# Fitting a minibinder to the B5 domain of phenylalanine–tRNA ligase

A surface that mixes hydrophobic side chains with carboxylates poses a chemical problem: a binder has to cover the nonpolar patches while leaving the charges with water or a suitable partner. The site considered here lies on the B5 domain of the phenylalanine–tRNA ligase beta subunit from Archaeoglobus fulgidus, and the binder is a helical protein of 73 residues. All structures and binding outcomes below are computed, not measured.

Target sequence: LDVRFMEVDVDEVNSLLGLSLSAEEIKESLEKMRFSCEIEGEKLKVGIPPYRADIMHEWDVIEDVAIGYGYENITP

Starting binder: NPLEGLSIMELLAMLRAEGPEEGERIVAEYRELARDPGISPSFRERLEHVVRIYPRLAAYEAEHRAAAGIPPR

In silico complex, binder last:
Amino acid sequence: LDVRFMEVDVDEVNSLLGLSLSAEEIKESLEKMRFSCEIEGEKLKVGIPPYRADIMHEWDVIEDVAIGYGYENITP
Amino acid sequence: NPLEGLSIMELLAMLRAEGPEEGERIVAEYRELARDPGISPSFRERLEHVVRIYPRLAAYEAEHRAAAGIPPR
């Protein structure tokens, strides 16, 4: 089984989504979405679940950050 | 367009603020606006991300609520 990894920049997450999340908050959001995530300075090493064939680019991971974060944290 | 200054998360917040039925209507409007050649490329990009995210966010929320025994919204 192949586990794919992607590098995700904290600054790219925040720039794309318009947020100011810490690396830890991004990690929590991605873990809700069943990614593995290790913080490496201003970057995250993200392990992609093998069943997620739709994750092809950094922004696909960032979209999942928005989902994991947004479930409890965007209004209402 | 008054929405052009909003971030992806702000646009998503607007969809969720109105509840599921209104959110579906608004996302359809975002989809149509993303096809308008008169909007800026960065705004089109944000709308396209929002349109992709919203149904997955809604599905994630529904799945989480069902697993926790919480009624649908």
């Amino acid at each position: 089984l192949d586990v794919r990894f992607m590098e995700v920049d904290v600054d790219e997450v925040n720039s794309l989504l318009g947020l100011s999340l810490s690396a830890e908050e991004i990690k929590e959001s991605l873990e809700k979405m069943r990614f593995s995530c290790e913080i490496e300075g201003e970057k995250l090493k993200v392990g992609i679940p093998p069943y997620r064939a739709d994750i092809m680019h950094e922004w696909d991971v960032i979209e999942d950050v928005a989902i994991g974060y947004g479930y409890e944290n965007i209004t209402p | 367009n008054p929405l052009e200054g909003l971030s992806i998360m702000e646009l998503l917040a607007m969809l969720r603020a109105e509840g599921p039925e209104e959110g579906e209507r608004i996302v359809a409007e975002y989809r149509e606006l993303a096809r308008d050649p008169g909007i800026s490329p960065s705004f089109r990009e944000r709308l396209e991300h929002v349109v992709r995210i919203y149904p997955r966010l809604a599905a994630y929320e529904a799945e989480h609520r069902a697993a926790a025994g919480i009624p649908p919204r």

At the start, binder helix 1 lays I8, M9 and L12 across a patch that includes target L16, L17, L19 and I74, while binder R16 hydrogen-bonds to the backbone of target G70 and Y71. Along helix 3, binder H49, R52, I53 and R56 meet the region around target E63, and binder L57, Y60, E61 and H64 together cover target M33, I67 and Y71. Every mutation is in the binder, and each variant is built from and compared with the best design so far.

## H64N

Problem: Is H64N expected to enhance or reduce affinity?

Solution: It is expected to enhance it, and N64 is kept. Histidine both packs against target Y71 and hydrogen-bonds to it, whereas the smaller asparagine retains only the packing. These contacts do not explain the gain.

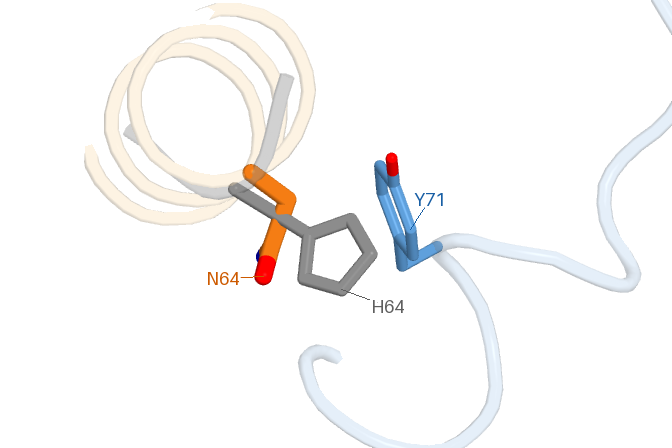
H64N beside target Y71, with the old side chain in gray, the new one in orange and the target in blue. Each close-up shows one of several predicted models, with close polar atoms joined by dashes; the text follows the consensus of the predictions, so the two can differ.

## I53R

Problem: Is the I53R variant a gain, a loss or neutral for predicted binding?

Solution: A large loss, so I53 stays. Isoleucine rests against target E63, while the arginine variant cannot be placed reliably on the target. Although a nearby carboxylate seems to invite a positive charge, this position probably suits a compact nonpolar side chain better.

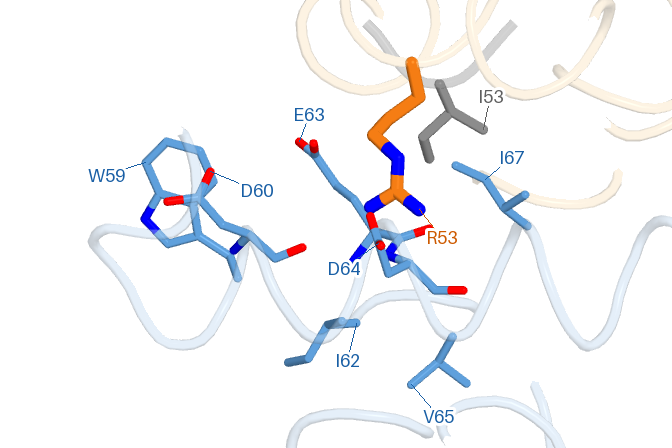
I53R superposed on the earlier pose, with target W59, D60, E63, D64 and I67.

## L12F, A17E, L57V and E61S

Problem: Do L12F, A17E, L57V and E61S bring stronger predicted binding than the best design so far?

Solution: No, predicted binding weakens greatly, and none is kept. Beforehand, binder L12 touches target I74, binder A17 grazes target P76, and binder L57 and E61 share target Y71, with the leucine also covering target I67. The variant has no dependable pose. Shortening two helix 3 side chains may undo that packing, but no mutation can be singled out.

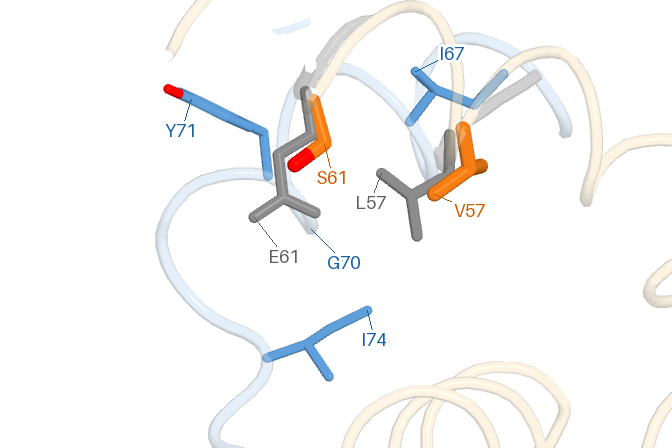
L57V and E61S superposed on the earlier pose, with target I67, G70, Y71 and I74.

## E61D and N64F

Problem: Hypothetically, would E61D and N64F make this binder worse or better?

Solution: Much worse in the prediction, and both are dropped. The shorter D61 hardly reaches target Y71, although F64 still lies against that ring. Elsewhere, binder A17 gains contact with target P76, and binder R52 loses a salt bridge to target D60. Lost reach or added bulk could be responsible.

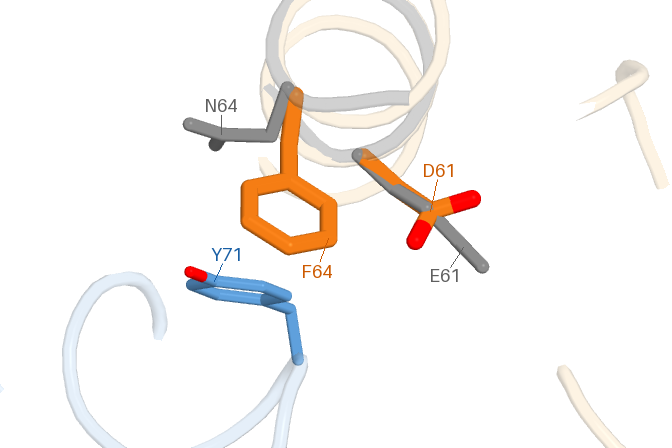
E61D and N64F beside target Y71.

## A13L and R52W

Problem: How is modelled binding affected by A13L and R52W?

Solution: Very negatively, so neither is retained. Binder A13 only brushes target I74, but binder R52 forms salt bridges with target D60 and E63. Tryptophan cannot replace that charge pairing, which may be why no convincing complex emerges, though the larger L13 could also contribute.

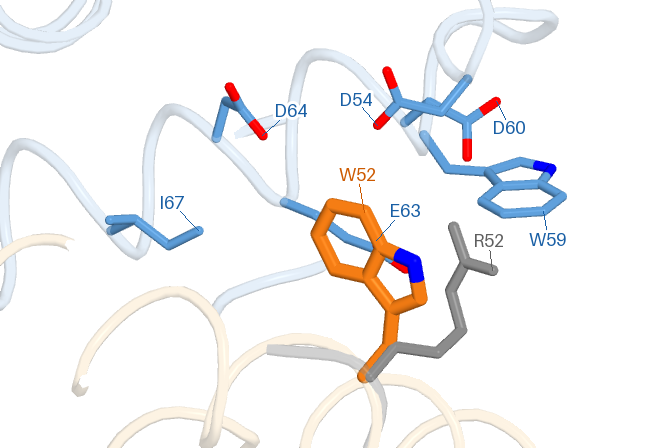
R52W superposed on the earlier pose, with target W59, D60, E63 and D64.

## L57K and Y60Q

Problem: Are L57K and Y60Q expected to enhance or reduce affinity?

Solution: They are expected to reduce it sharply, and are discarded. Binder L57 and Y60 both cover target I67 and Y71, and the binder's tyrosine also reaches target M33. With lysine and glutamine, the binder's placement becomes uncertain, plausibly because polar groups now face a largely hydrophobic patch.

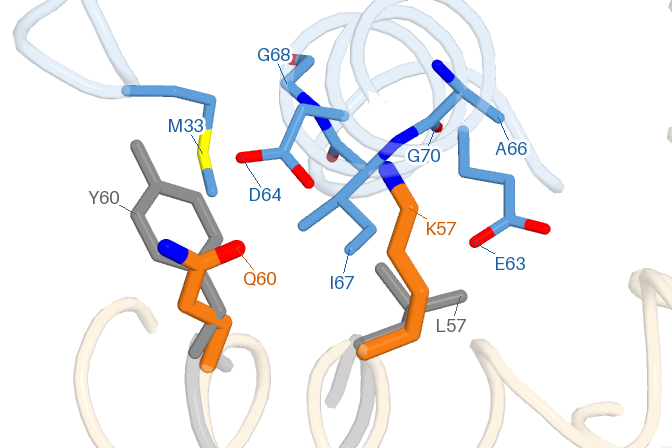
L57K and Y60Q superposed on the earlier pose, with target M33, E63, D64 and I67.

## R73V

Problem: Does R73V count as a gain, a loss or neutral for computed binding?

Solution: A loss, so R73 remains. This terminal arginine skims target P76, and valine makes no lasting contact. A charged residue may suit an exposed tail better, but so faint a contact explains little.

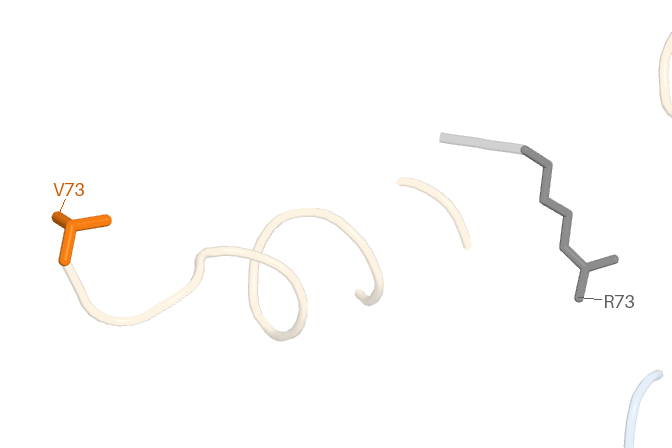
R73V with the old binder superposed on the new pose and no target residue close enough to draw.

## R56W and L57V

Problem: Do R56W and L57V strengthen predicted binding over the best design so far?

Solution: No, it becomes far weaker, and the pair is dropped. Binder R56 forms a salt bridge with target D64 despite the like charge of target R52 nearby, and joins binder L57 in covering target I67. The variant yields no trustworthy pose. Losing the salt bridge and shortening the leucine are both plausible causes.

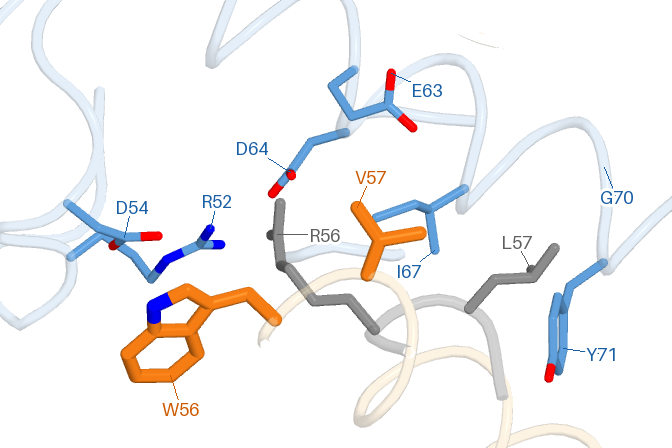
R56W and L57V with target R52, D64, I67 and Y71.

## R16E and N64H

Problem: Would R16E and N64H be expected to make binding worse or better?

Solution: Better, and both are carried forward. Binder R16 hydrogen-bonds to the backbone of target G70 and leans on target I74; glutamate gives up the bond but lies against target I74 and T75. The restored H64 stays against target Y71, and binder I53 gains contact with target A66.

This variant differs from the starting binder only by R16E, so that mutation accounts for its predicted advantage over the start. The backbone hydrogen bond appears dispensable.

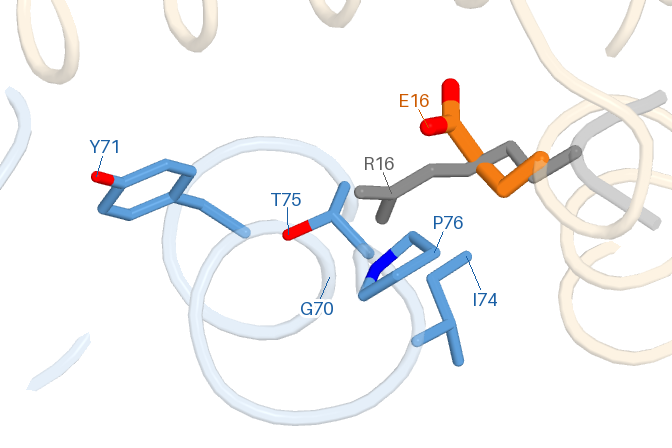
R16E with target G70, Y71, I74, T75 and P76.

## L12K, E16K, R52E and L57A

Problem: How do L12K, E16K, R52E and L57A affect predicted binding?

Solution: Very negatively, and all are rejected. Beforehand, binder L12 and E16 lie near target I74, binder R52 pairs with target E63, and binder L57 covers target I67 and Y71. Afterwards, no reliable arrangement is found. R52E would set like charges together and L57A would remove nonpolar surface, but their effects cannot be separated from those of the lysines.

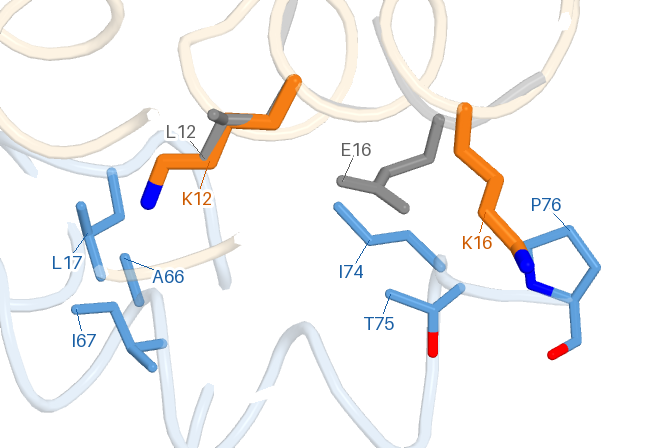
E16K and L12K superposed on the earlier pose, with target L17, A66, I74 and T75.

## E22R

Problem: Is E22R expected to raise or lower affinity?

Solution: It is expected to lower it greatly, so the variant is set aside. Binder E22 sits on helix 2 without a persistent target contact, yet with arginine there the complex is no longer modelled with confidence. The contacts offer no explanation.

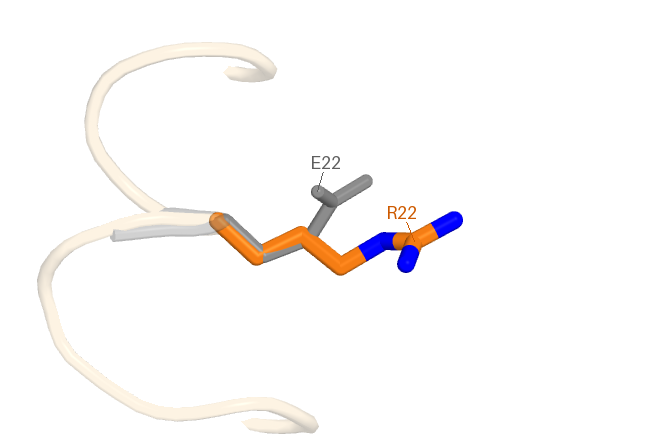
E22R superposed on the earlier pose, with no target residue close enough to draw.

## H49Y and I53M

Problem: Is the variant with H49Y and I53M a predicted gain, loss or neutral change?

Solution: A large loss, and neither mutation is kept. Binder H49 nestles against target L16 and W59 and hydrogen-bonds to target E63, while binder I53 touches target E63 and A66. The variant lacks a well-defined pose. A larger ring and a longer, more flexible chain may fit this region poorly.

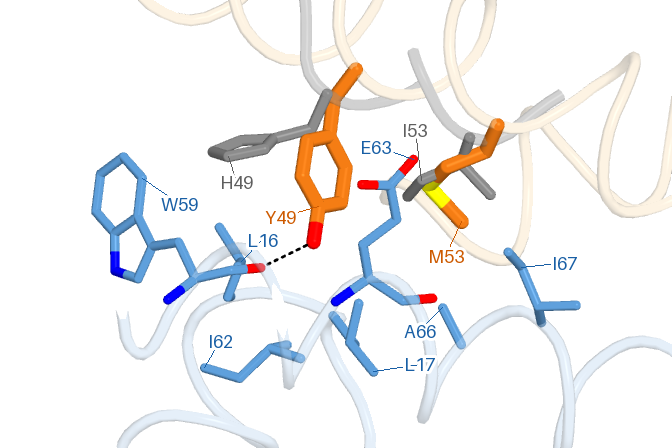
H49Y and I53M with target L16, W59, E63 and A66.

## E16M, E22R, G23A and E45R

Problem: Do E16M, E22R, G23A and E45R give stronger modelled binding than the best design so far?

Solution: Yes, stronger binding is predicted, and all four are carried forward. Where E16 touches target I74 and T75, M16 meets target Y71, an aromatic partner well suited to methionine. Binder E10 gains contact with target I74, and binder A13 and M14 with target P76. In exchange, binder M9 loses its backbone hydrogen bond to target L17 and its contact with target Y69, and binder I53 leaves target A66.

Binder positions 22 and 23 remain off the interface, and position 45 still only grazes target L16. G23A might stabilize helix 2, but no mutation can take sole credit. E22R, damaging alone, is tolerated in this company.

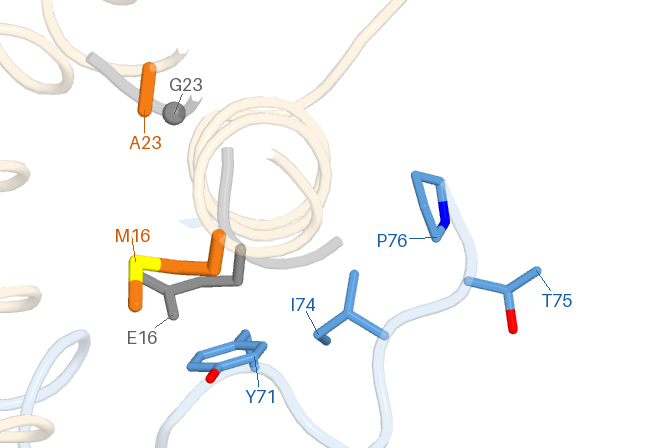
E16M and G23A with target Y71, I74, T75 and P76.

## E18L, I26L, R45E and H64Q

Problem: Hypothetically, would E18L, I26L, R45E and H64Q make binding worse or better?

Solution: Worse, as modelled, so none is adopted. Binder positions 18 and 26 have no stable target contact, and position 45 remains marginal. Q64 touches target Y71, which H64 no longer does consistently. Binder M9 recovers its earlier contacts and M16 reaches target I74, but binder E10, A13 and M14 lose their new ones. That trade along helix 1 may be unfavorable.

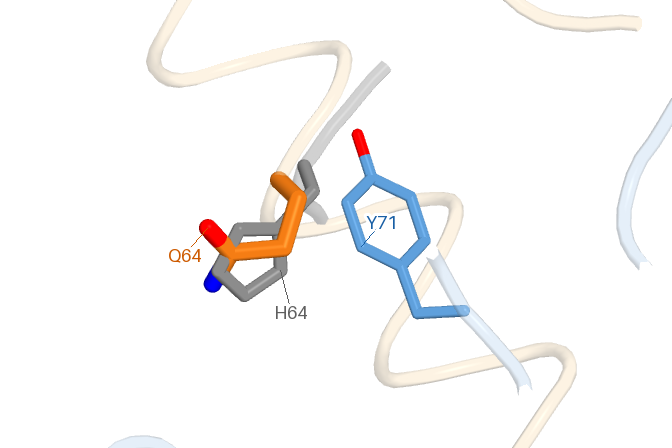
H64Q beside target Y71.

## L57N

Problem: How is computed binding affected by L57N?

Solution: Very negatively, so L57 stays. Leucine covers target I67 and Y71, whereas asparagine only brushes target E63 and Y71 in a different binding pose. The side chains are similar in size, so this single mutation suggests that hydrophobic character matters here.

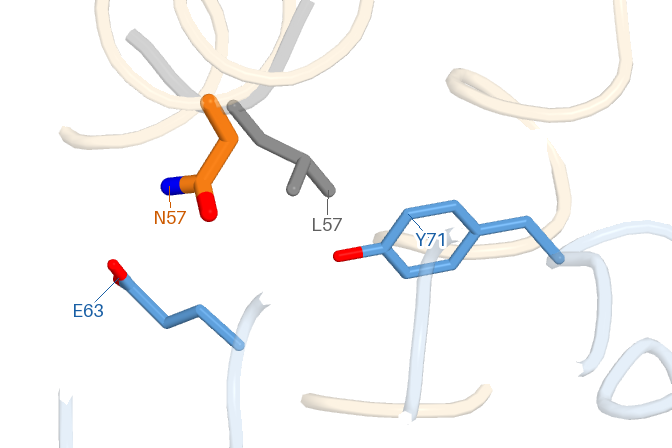
L57N with the old binder superposed on the new pose, beside target E63 and Y71.

## I26L and E32R

Problem: Are I26L and E32R expected to enhance or reduce affinity?

Solution: They are expected to reduce it, and both are dropped. Neither helix 2 position holds a target contact before or after, so the interface does not explain the loss.

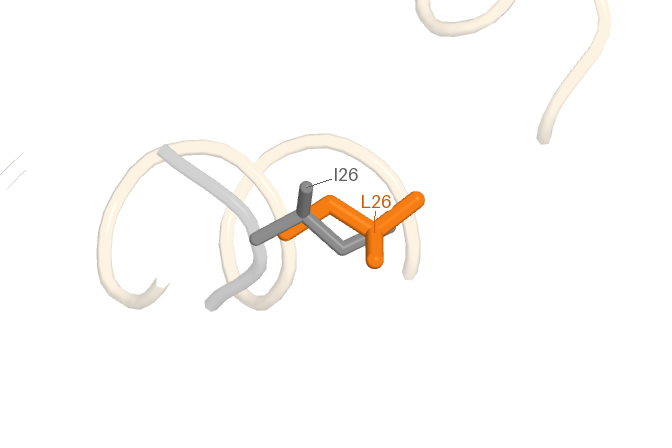
I26L, with no target residue close enough to draw.

## E10Q, A13E, H49R and I53L

Problem: Do E10Q, A13E, H49R and I53L amount to a gain, a loss or no change in predicted binding?

Solution: A loss, and none is retained. Q10 lets go of target I74, while E13 keeps that contact but loses target P76. R49 still touches target W59 but lacks histidine's contact with target L16 and hydrogen bond to target E63. L53 preserves the packing against target E63 and I67.

Elsewhere, binder M9 regains its earlier contacts, binder M16 shifts from target Y71 to T75, binder M14 leaves target P76, and binder E61 loses a hydrogen bond to target Y71. The cost may be spread over both helices.

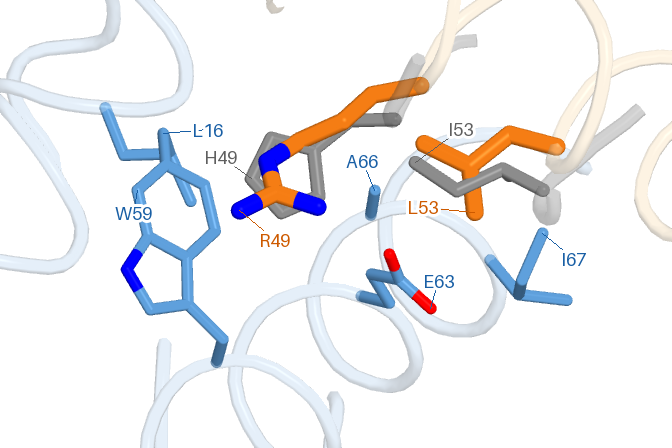
I53L and H49R with target L16, W59, E63, A66 and I67.

## The resulting design

The best design overall is the variant made with E16M, E22R, G23A and E45R. Relative to the start it carries R16M, E22R, G23A and E45R, and it is predicted to bind far better, with a confidently modelled interface.

Final binder: NPLEGLSIMELLAMLMAEGPERAERIVAEYRELARDPGISPSFRRRLEHVVRIYPRLAAYEAEHRAAAGIPPR

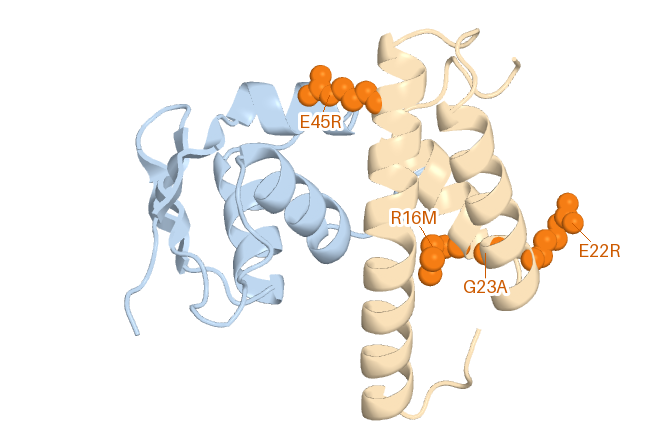
The whole final complex, with the target in pale blue, the binder in pale orange and side chains that differ from the start as orange spheres.

## What this target wants from a binder

The predictions favor a nonpolar center on binder helix 3, with I53 against target E63 and I67, and L57 against target I67 and Y71. Single mutations support both positions. Around them, the favored design has an aromatic Y60 over target M33 and I67, H49 hydrogen-bonded to target E63, arginines at 52 and 56 paired with target D60, E63 and D64, and a glutamate at 61 long enough to reach target Y71. These preferences are less certain because they rest on combined mutations.

On helix 1, the favored design sets hydrophobic I8 and M9 against the target's leucine patch, and E10, A13 and M14 along target I74 and P76. Binder position 16 is adaptable: glutamate is predicted to outperform arginine, and methionine belongs to the best combination.

The predictions argue against arginine at binder position 53, polar or smaller residues at 57, and combinations that remove the arginines facing the target's carboxylates. They also favor checking mutations away from the interface, whose effects can depend on the rest of the sequence.